Fitting an antibody to a Roadblock domain

How does an antibody grip a surface that is largely polar? The site considered here, on a Roadblock/LAMTOR2 domain-containing protein from Kouleothrix, mixes acidic and basic side chains with exposed backbone and a little hydrophobic surface. Polar groups give up water when they are buried, so they need suitable partners in return.

The target sequence is: MKADVDPTLARQLDAARATEPVEAVLMLRDGAPQGDSAAALMQQASDEDADAEMNYMPRIGALVVRAQSHVIRLLISQPTVEVASANQRAEGYYL

The starting antibody Fv is: VH: QVQLQQPGTELVNPGASLKMSCKTSGYTFTSIRIHWVKQTPGQGLEWIGAILLNNGSTSYSQKFKGKATLTTDTSSSTAYMQLSSLTSEDSAVYYCARFAIGPREYWGQGTSVTVSS VL: QIVLTQSPSSLAVSVGEKVTLSCKSSQSLLQSRYNKNYLAWYQQKSGRSPKLLLHWDLKRASGVPDRFTGSGSGTDFTLTISSVKAEDLAVYYCQQRSKKSVTFGGGTKLEIK

HC and LC mark the antibody's heavy and light chains, and numbering is sequential along each chain. All structures and outcomes here are computed rather than measured, and real binding may differ. Each mutant makes one replacement in the best design so far and is compared with it.

Problem: Does L to R at HC position 52 compromise predicted binding?

Solution: No, it is a predicted improvement. The leucine, in CDR-H2, only grazes target S46, whereas arginine hydrogen bonds to the backbone of target A50 and A52. Nearby, HC R33 trades its hydrogen bond to the A50 backbone for a salt bridge with target D51. Arginine's reach and hydrogen bond donors probably suit this acidic loop. The replacement is carried forward.

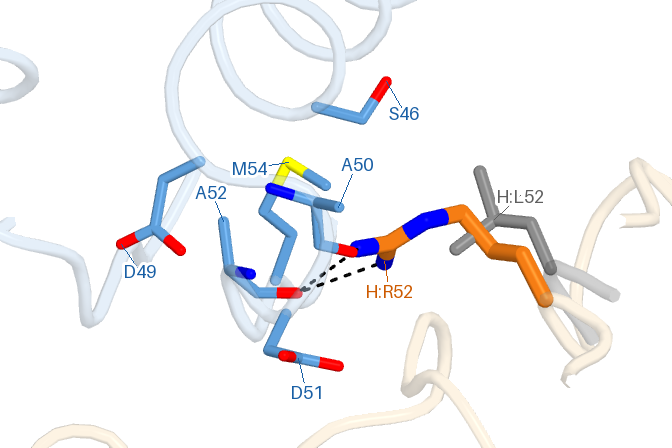
L to R at HC position 52 beside target S46, A50 and A52, with the old side chain gray, the new one orange and target residues blue. Each close-up shows one of several predicted models, with close polar atoms joined by dashes; the description keeps to bonds found in a majority of the models.

Problem: After Y to Q at LC position 38, is the antibody expected to bind more or less avidly?

Solution: Much less avidly, it seems, and the model cannot settle on a complex. This CDR-L1 tyrosine rests against target T19 and hydrogen bonds to target Q68. Glutamine can also form hydrogen bonds, but it presumably lacks the reach and rigid surface of the ring.

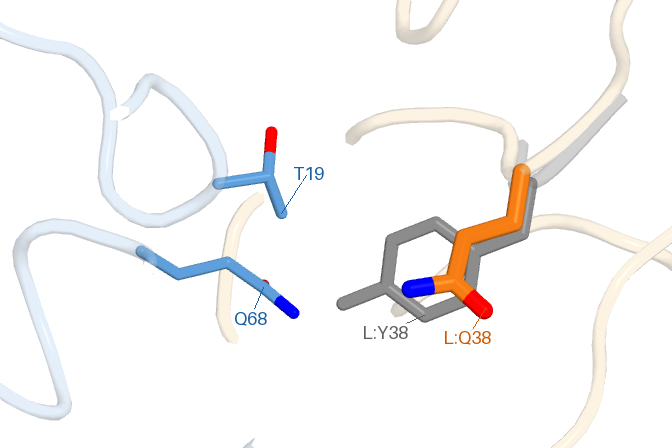
Y to Q at LC position 38, overlaid on the earlier pose with target T19 and Q68.

Problem: Is there any predicted binding benefit from R to A at HC position 52?

Solution: None. It is a serious liability, leaving the antibody's placement uncertain. A methyl group cannot hydrogen bond to the backbone of target A50 and A52, which suggests that arginine's polar tip matters.

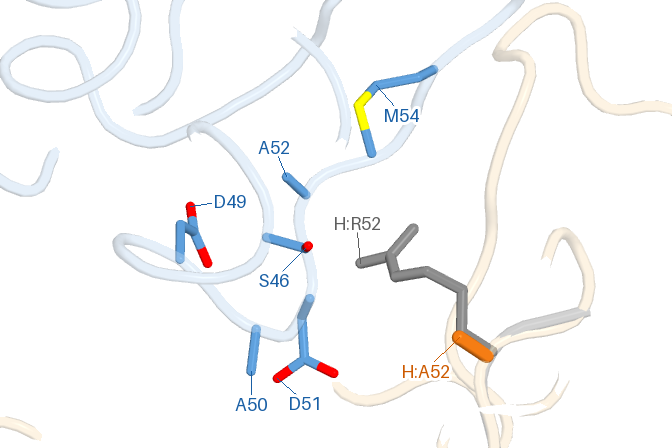
R to A at HC position 52, overlaid on the earlier pose with target A50, D51 and A52.

Problem: Is the mutant with T to V at HC position 28 likely to gain or lose affinity?

Solution: It is likely to lose a great deal, and no reliable complex emerges. This CDR-H1 threonine makes a backbone hydrogen bond to target N55. Valine has a similar shape and the same backbone, so that contact does not explain the loss.

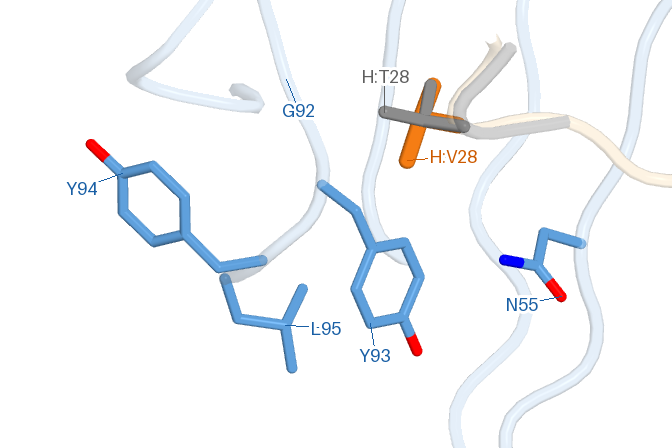
T to V at HC position 28, near target N55 and Y94.

Problem: Does R to I at HC position 33 compromise predicted binding?

Solution: Yes, severely, and the model gives no trustworthy arrangement. The CDR-H1 arginine lies against target A50 and D51 and forms a salt bridge with the latter. Isoleucine offers a hydrophobic surface but nothing to pair with the carboxylate, which probably accounts for the loss.

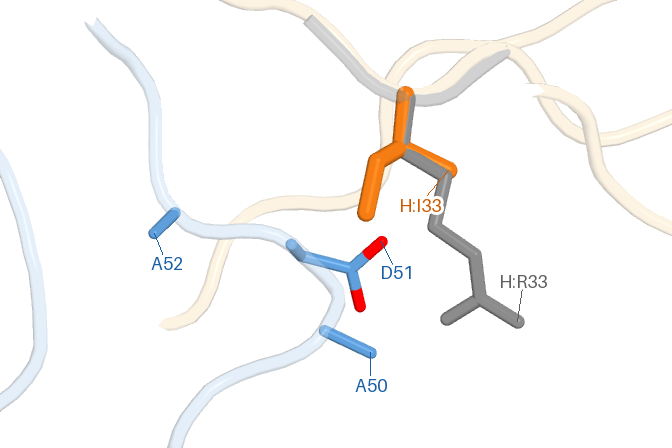
R to I at HC position 33, overlaid on the earlier pose with target A50 and D51.

Problem: After R to I at HC position 52, is the antibody expected to bind more or less avidly?

Solution: Far less avidly, it seems, with no dependable docking. Isoleucine is bulkier than alanine but no more able to hydrogen bond to the backbone of target A50 and A52. Leucine, alanine and isoleucine all trail arginine here, pointing to a need for a long side chain that donates hydrogen bonds.

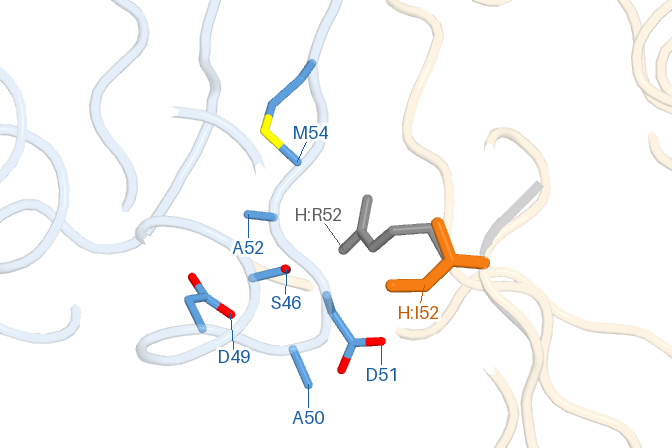
R to I at HC position 52, overlaid on the earlier pose with target A50, D51 and A52.

Problem: Is there any predicted binding benefit from T to R at HC position 30?

Solution: No, it is a major setback, and the modelled complex becomes doubtful. This CDR-H1 threonine pairs backbone to backbone with target M54 and hydrogen bonds to target N55. Such pairing brings the chains close together, and a long, charged side chain may fit poorly where a small hydroxyl-bearing one sits well.

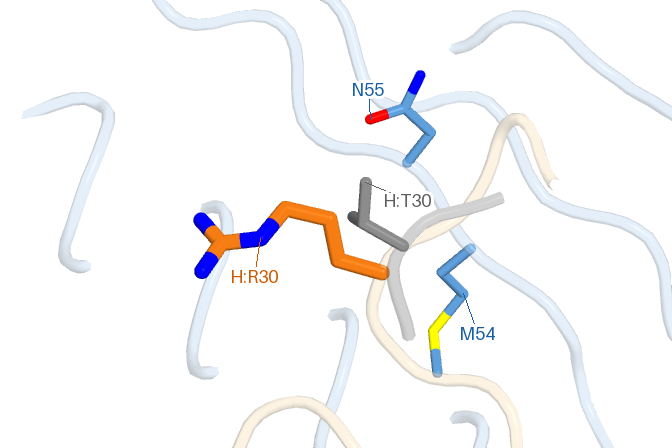
T to R at HC position 30, overlaid on the earlier pose with target M54 and N55.

Problem: Is the mutant with Y to R at LC position 34 likely to gain or lose affinity?

Solution: It is likely to lose heavily, and the model finds no convincing fit. The CDR-L1 tyrosine leans on target A18 and H70 and hydrogen bonds to the histidine. Arginine gives up the aromatic ring and brings positive charge toward the loop carrying target R17, and either change could hurt.

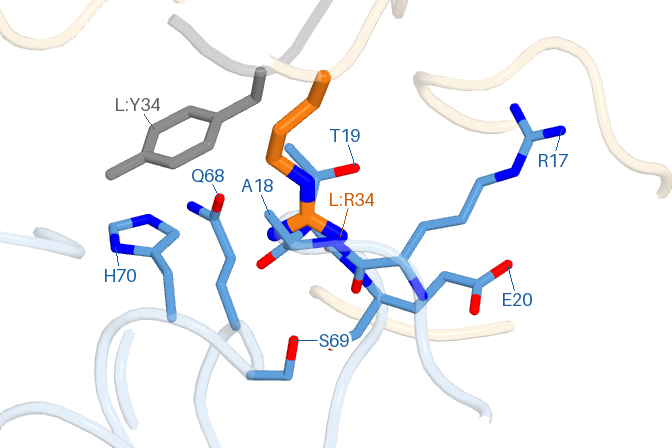
Y to R at LC position 34, overlaid on the earlier pose with target R17, A18 and H70.

Problem: Does D to K at LC position 57 compromise predicted binding?

Solution: Yes, badly, and the antibody no longer docks with any certainty. This CDR-L2 aspartate sits near the like charge of target E20, so that contact alone would suggest a gain. One possibility is that lysine adds too much positive charge to a region already holding target R17, LC K36 and LC K59.

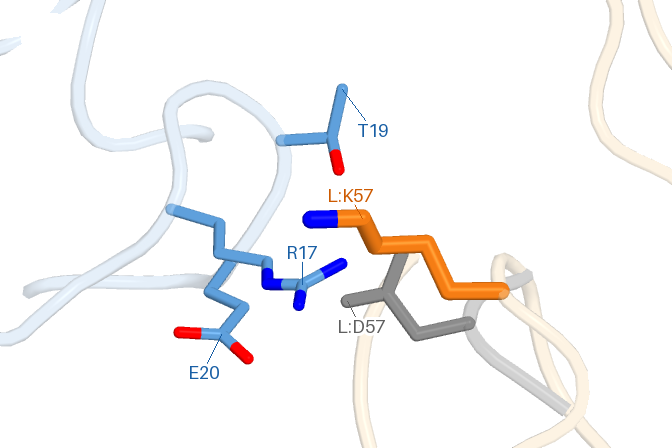
D to K at LC position 57, overlaid on the earlier pose with target R17, T19 and E20.

Problem: After R to F at LC position 97, is the antibody expected to bind more or less avidly?

Solution: Much less avidly, it seems, and its position on the target is unresolved. The CDR-L3 arginine forms a salt bridge with target D51, which phenylalanine cannot do. That carboxylate appears to favor positive partners from both antibody chains.

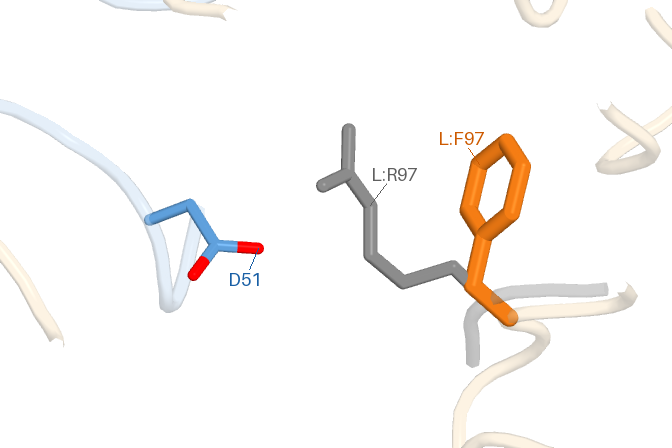
R to F at LC position 97, overlaid on the earlier pose with target D51.

Problem: Is there any predicted binding benefit from F to K at HC position 29?

Solution: None. The penalty is large, and no credible complex is predicted. The CDR-H1 phenylalanine nestles among target E23, E53, M54, V64 and R66. Despite the acids nearby, the pocket probably favors a broad nonpolar ring, which can cover valine and the carbon stems of charged side chains.

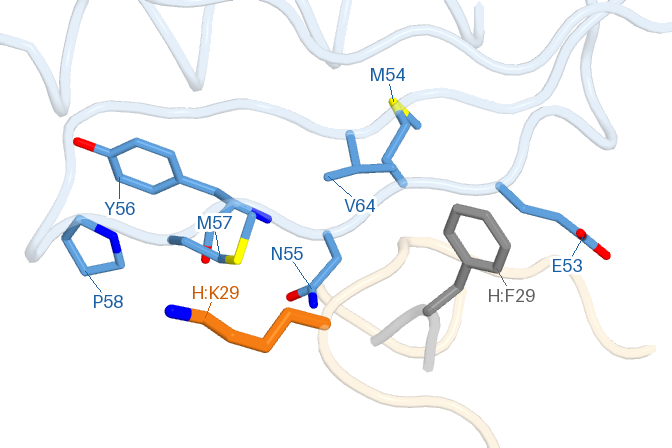
F to K at HC position 29, overlaid on the earlier pose with target E53, M54 and V64.

Problem: Is the mutant with K to E at LC position 36 likely to gain or lose affinity?

Solution: It is likely to gain affinity. The CDR-L1 lysine touches target R17 and T19, placing like charges together. Glutamate instead forms a salt bridge with R17 and hydrogen bonds to T19 and to the backbone of target A18 and T19. LC D57 also pairs with R17, and HC I101 gains a backbone hydrogen bond to target R66 while losing touch with target A67. Turning repulsion into attraction probably drives the gain, and this replacement is carried forward alongside HC R52.

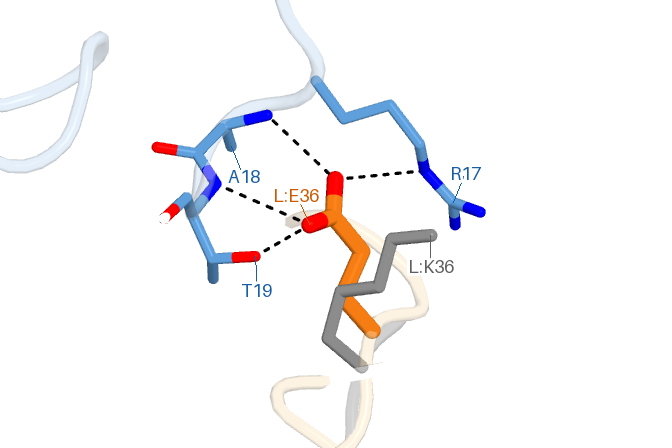
K to E at LC position 36, with target R17, A18 and T19.

Problem: Does G to L at HC position 102 compromise predicted binding?

Solution: Yes, considerably. The CDR-H3 glycine only brushes target P21 and R66, while leucine presses against P21 and makes a backbone hydrogen bond to R66. These added contacts do not explain the decline. The loop may need glycine's freedom to adopt unusual backbone angles.

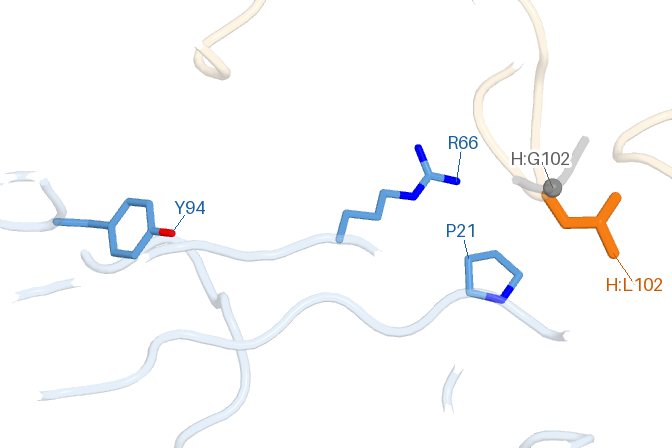
G to L at HC position 102, with target P21 and R66.

Problem: After R to Y at HC position 33, is the antibody expected to bind more or less avidly?

Solution: Far less avidly, it seems, and the model cannot place it reliably. Tyrosine is large and can donate a hydrogen bond, but it cannot replace the salt bridge to target D51. Together with the isoleucine mutant, this suggests that the position needs positive charge.

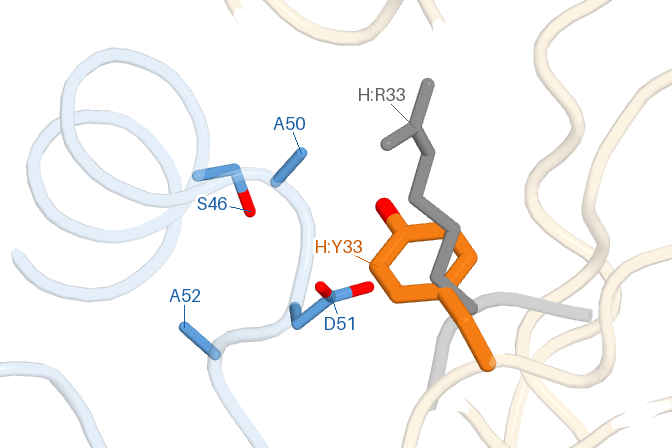
R to Y at HC position 33, near target A50 and D51.

Problem: Is there any predicted binding benefit from Y to H at LC position 34?

Solution: No benefit and no harm are predicted. Like tyrosine, histidine sits against target A18 and H70 and hydrogen bonds to H70. Given the arginine result, a polar aromatic ring seems to be what suits this spot. The best design so far keeps tyrosine.

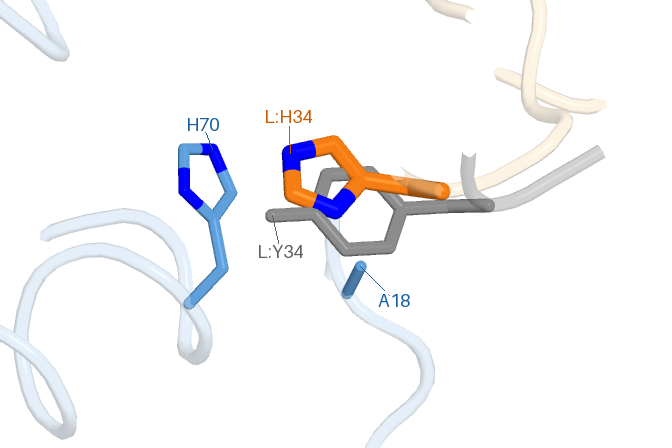
Y to H at LC position 34, with target A18 and H70.

Problem: Is the mutant with I to P at HC position 101 likely to gain or lose affinity?

Solution: Likely neither, as predicted affinity holds. In CDR-H3, proline preserves isoleucine's contact with target D51 and its backbone hydrogen bond to target R66. It also touches target E53 and A67, but HC R104 now lies near the like charge of R66, perhaps offsetting any gain. Isoleucine stays.

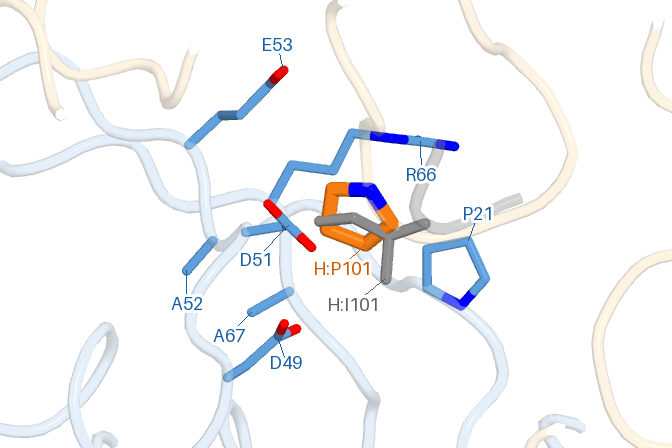
I to P at HC position 101, with target D51, E53, R66 and A67.

Problem: Does R to N at HC position 104 compromise predicted binding?

Solution: No, it roughly matches the best design so far. The CDR-H3 arginine only skims target E91, and asparagine makes no lasting contact with the target. The position appears peripheral, and arginine is retained.

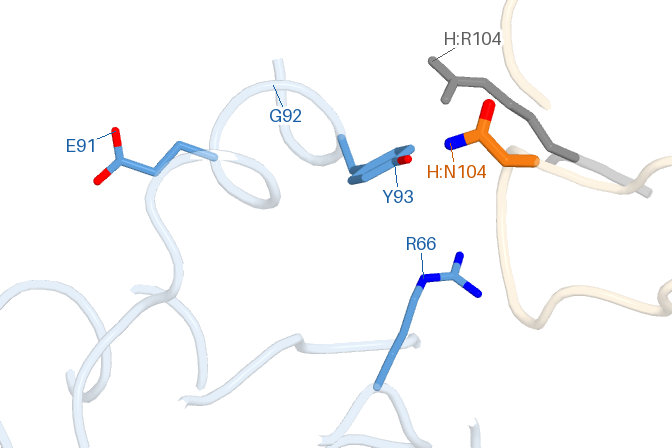
R to N at HC position 104, near target R66 and E91.

The best design overall combines L to R at HC position 52 with K to E at LC position 36. It is predicted to bind far better than the starting antibody, and its interface is modelled with confidence.

Its sequence is: VH: QVQLQQPGTELVNPGASLKMSCKTSGYTFTSIRIHWVKQTPGQGLEWIGAIRLNNGSTSYSQKFKGKATLTTDTSSSTAYMQLSSLTSEDSAVYYCARFAIGPREYWGQGTSVTVSS VL: QIVLTQSPSSLAVSVGEKVTLSCKSSQSLLQSRYNENYLAWYQQKSGRSPKLLLHWDLKRASGVPDRFTGSGSGTDFTLTISSVKAEDLAVYYCQQRSKKSVTFGGGTKLEIK

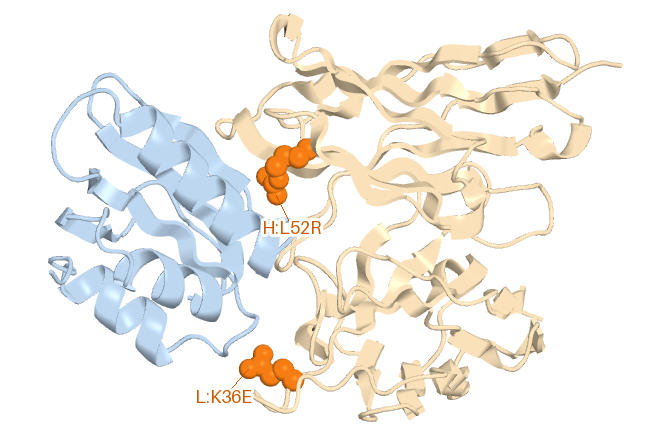
The whole final complex, with the target pale blue, the antibody pale orange and the side chains that differ from the start as orange spheres.

What does this target want from a binder? The predictions favor charges matched to each local patch. The target loop around D51 calls for arginines, with HC R33 and LC R97 pairing with the carboxylate and HC R52 bonding to the neighboring backbone. Target R17 favors acids at LC positions 36 and 57. In the final model, HC R98 also pairs with target E53, and LC K59 with target E20, though neither is tested by replacement.

Elsewhere, the predictions favor rings: phenylalanine at HC position 29, tyrosine at LC position 38, and tyrosine or histidine at LC position 34. They also favor keeping HC T28 and T30 along the target strand carrying M54 and N55, and glycine at HC position 102. HC position 101 tolerates proline, and HC position 104 tolerates asparagine. The changes to avoid are neutral replacements for the arginines around target D51, positive charge near target R17, flexible polar side chains in place of the rings, and added bulk at HC positions 30 and 102.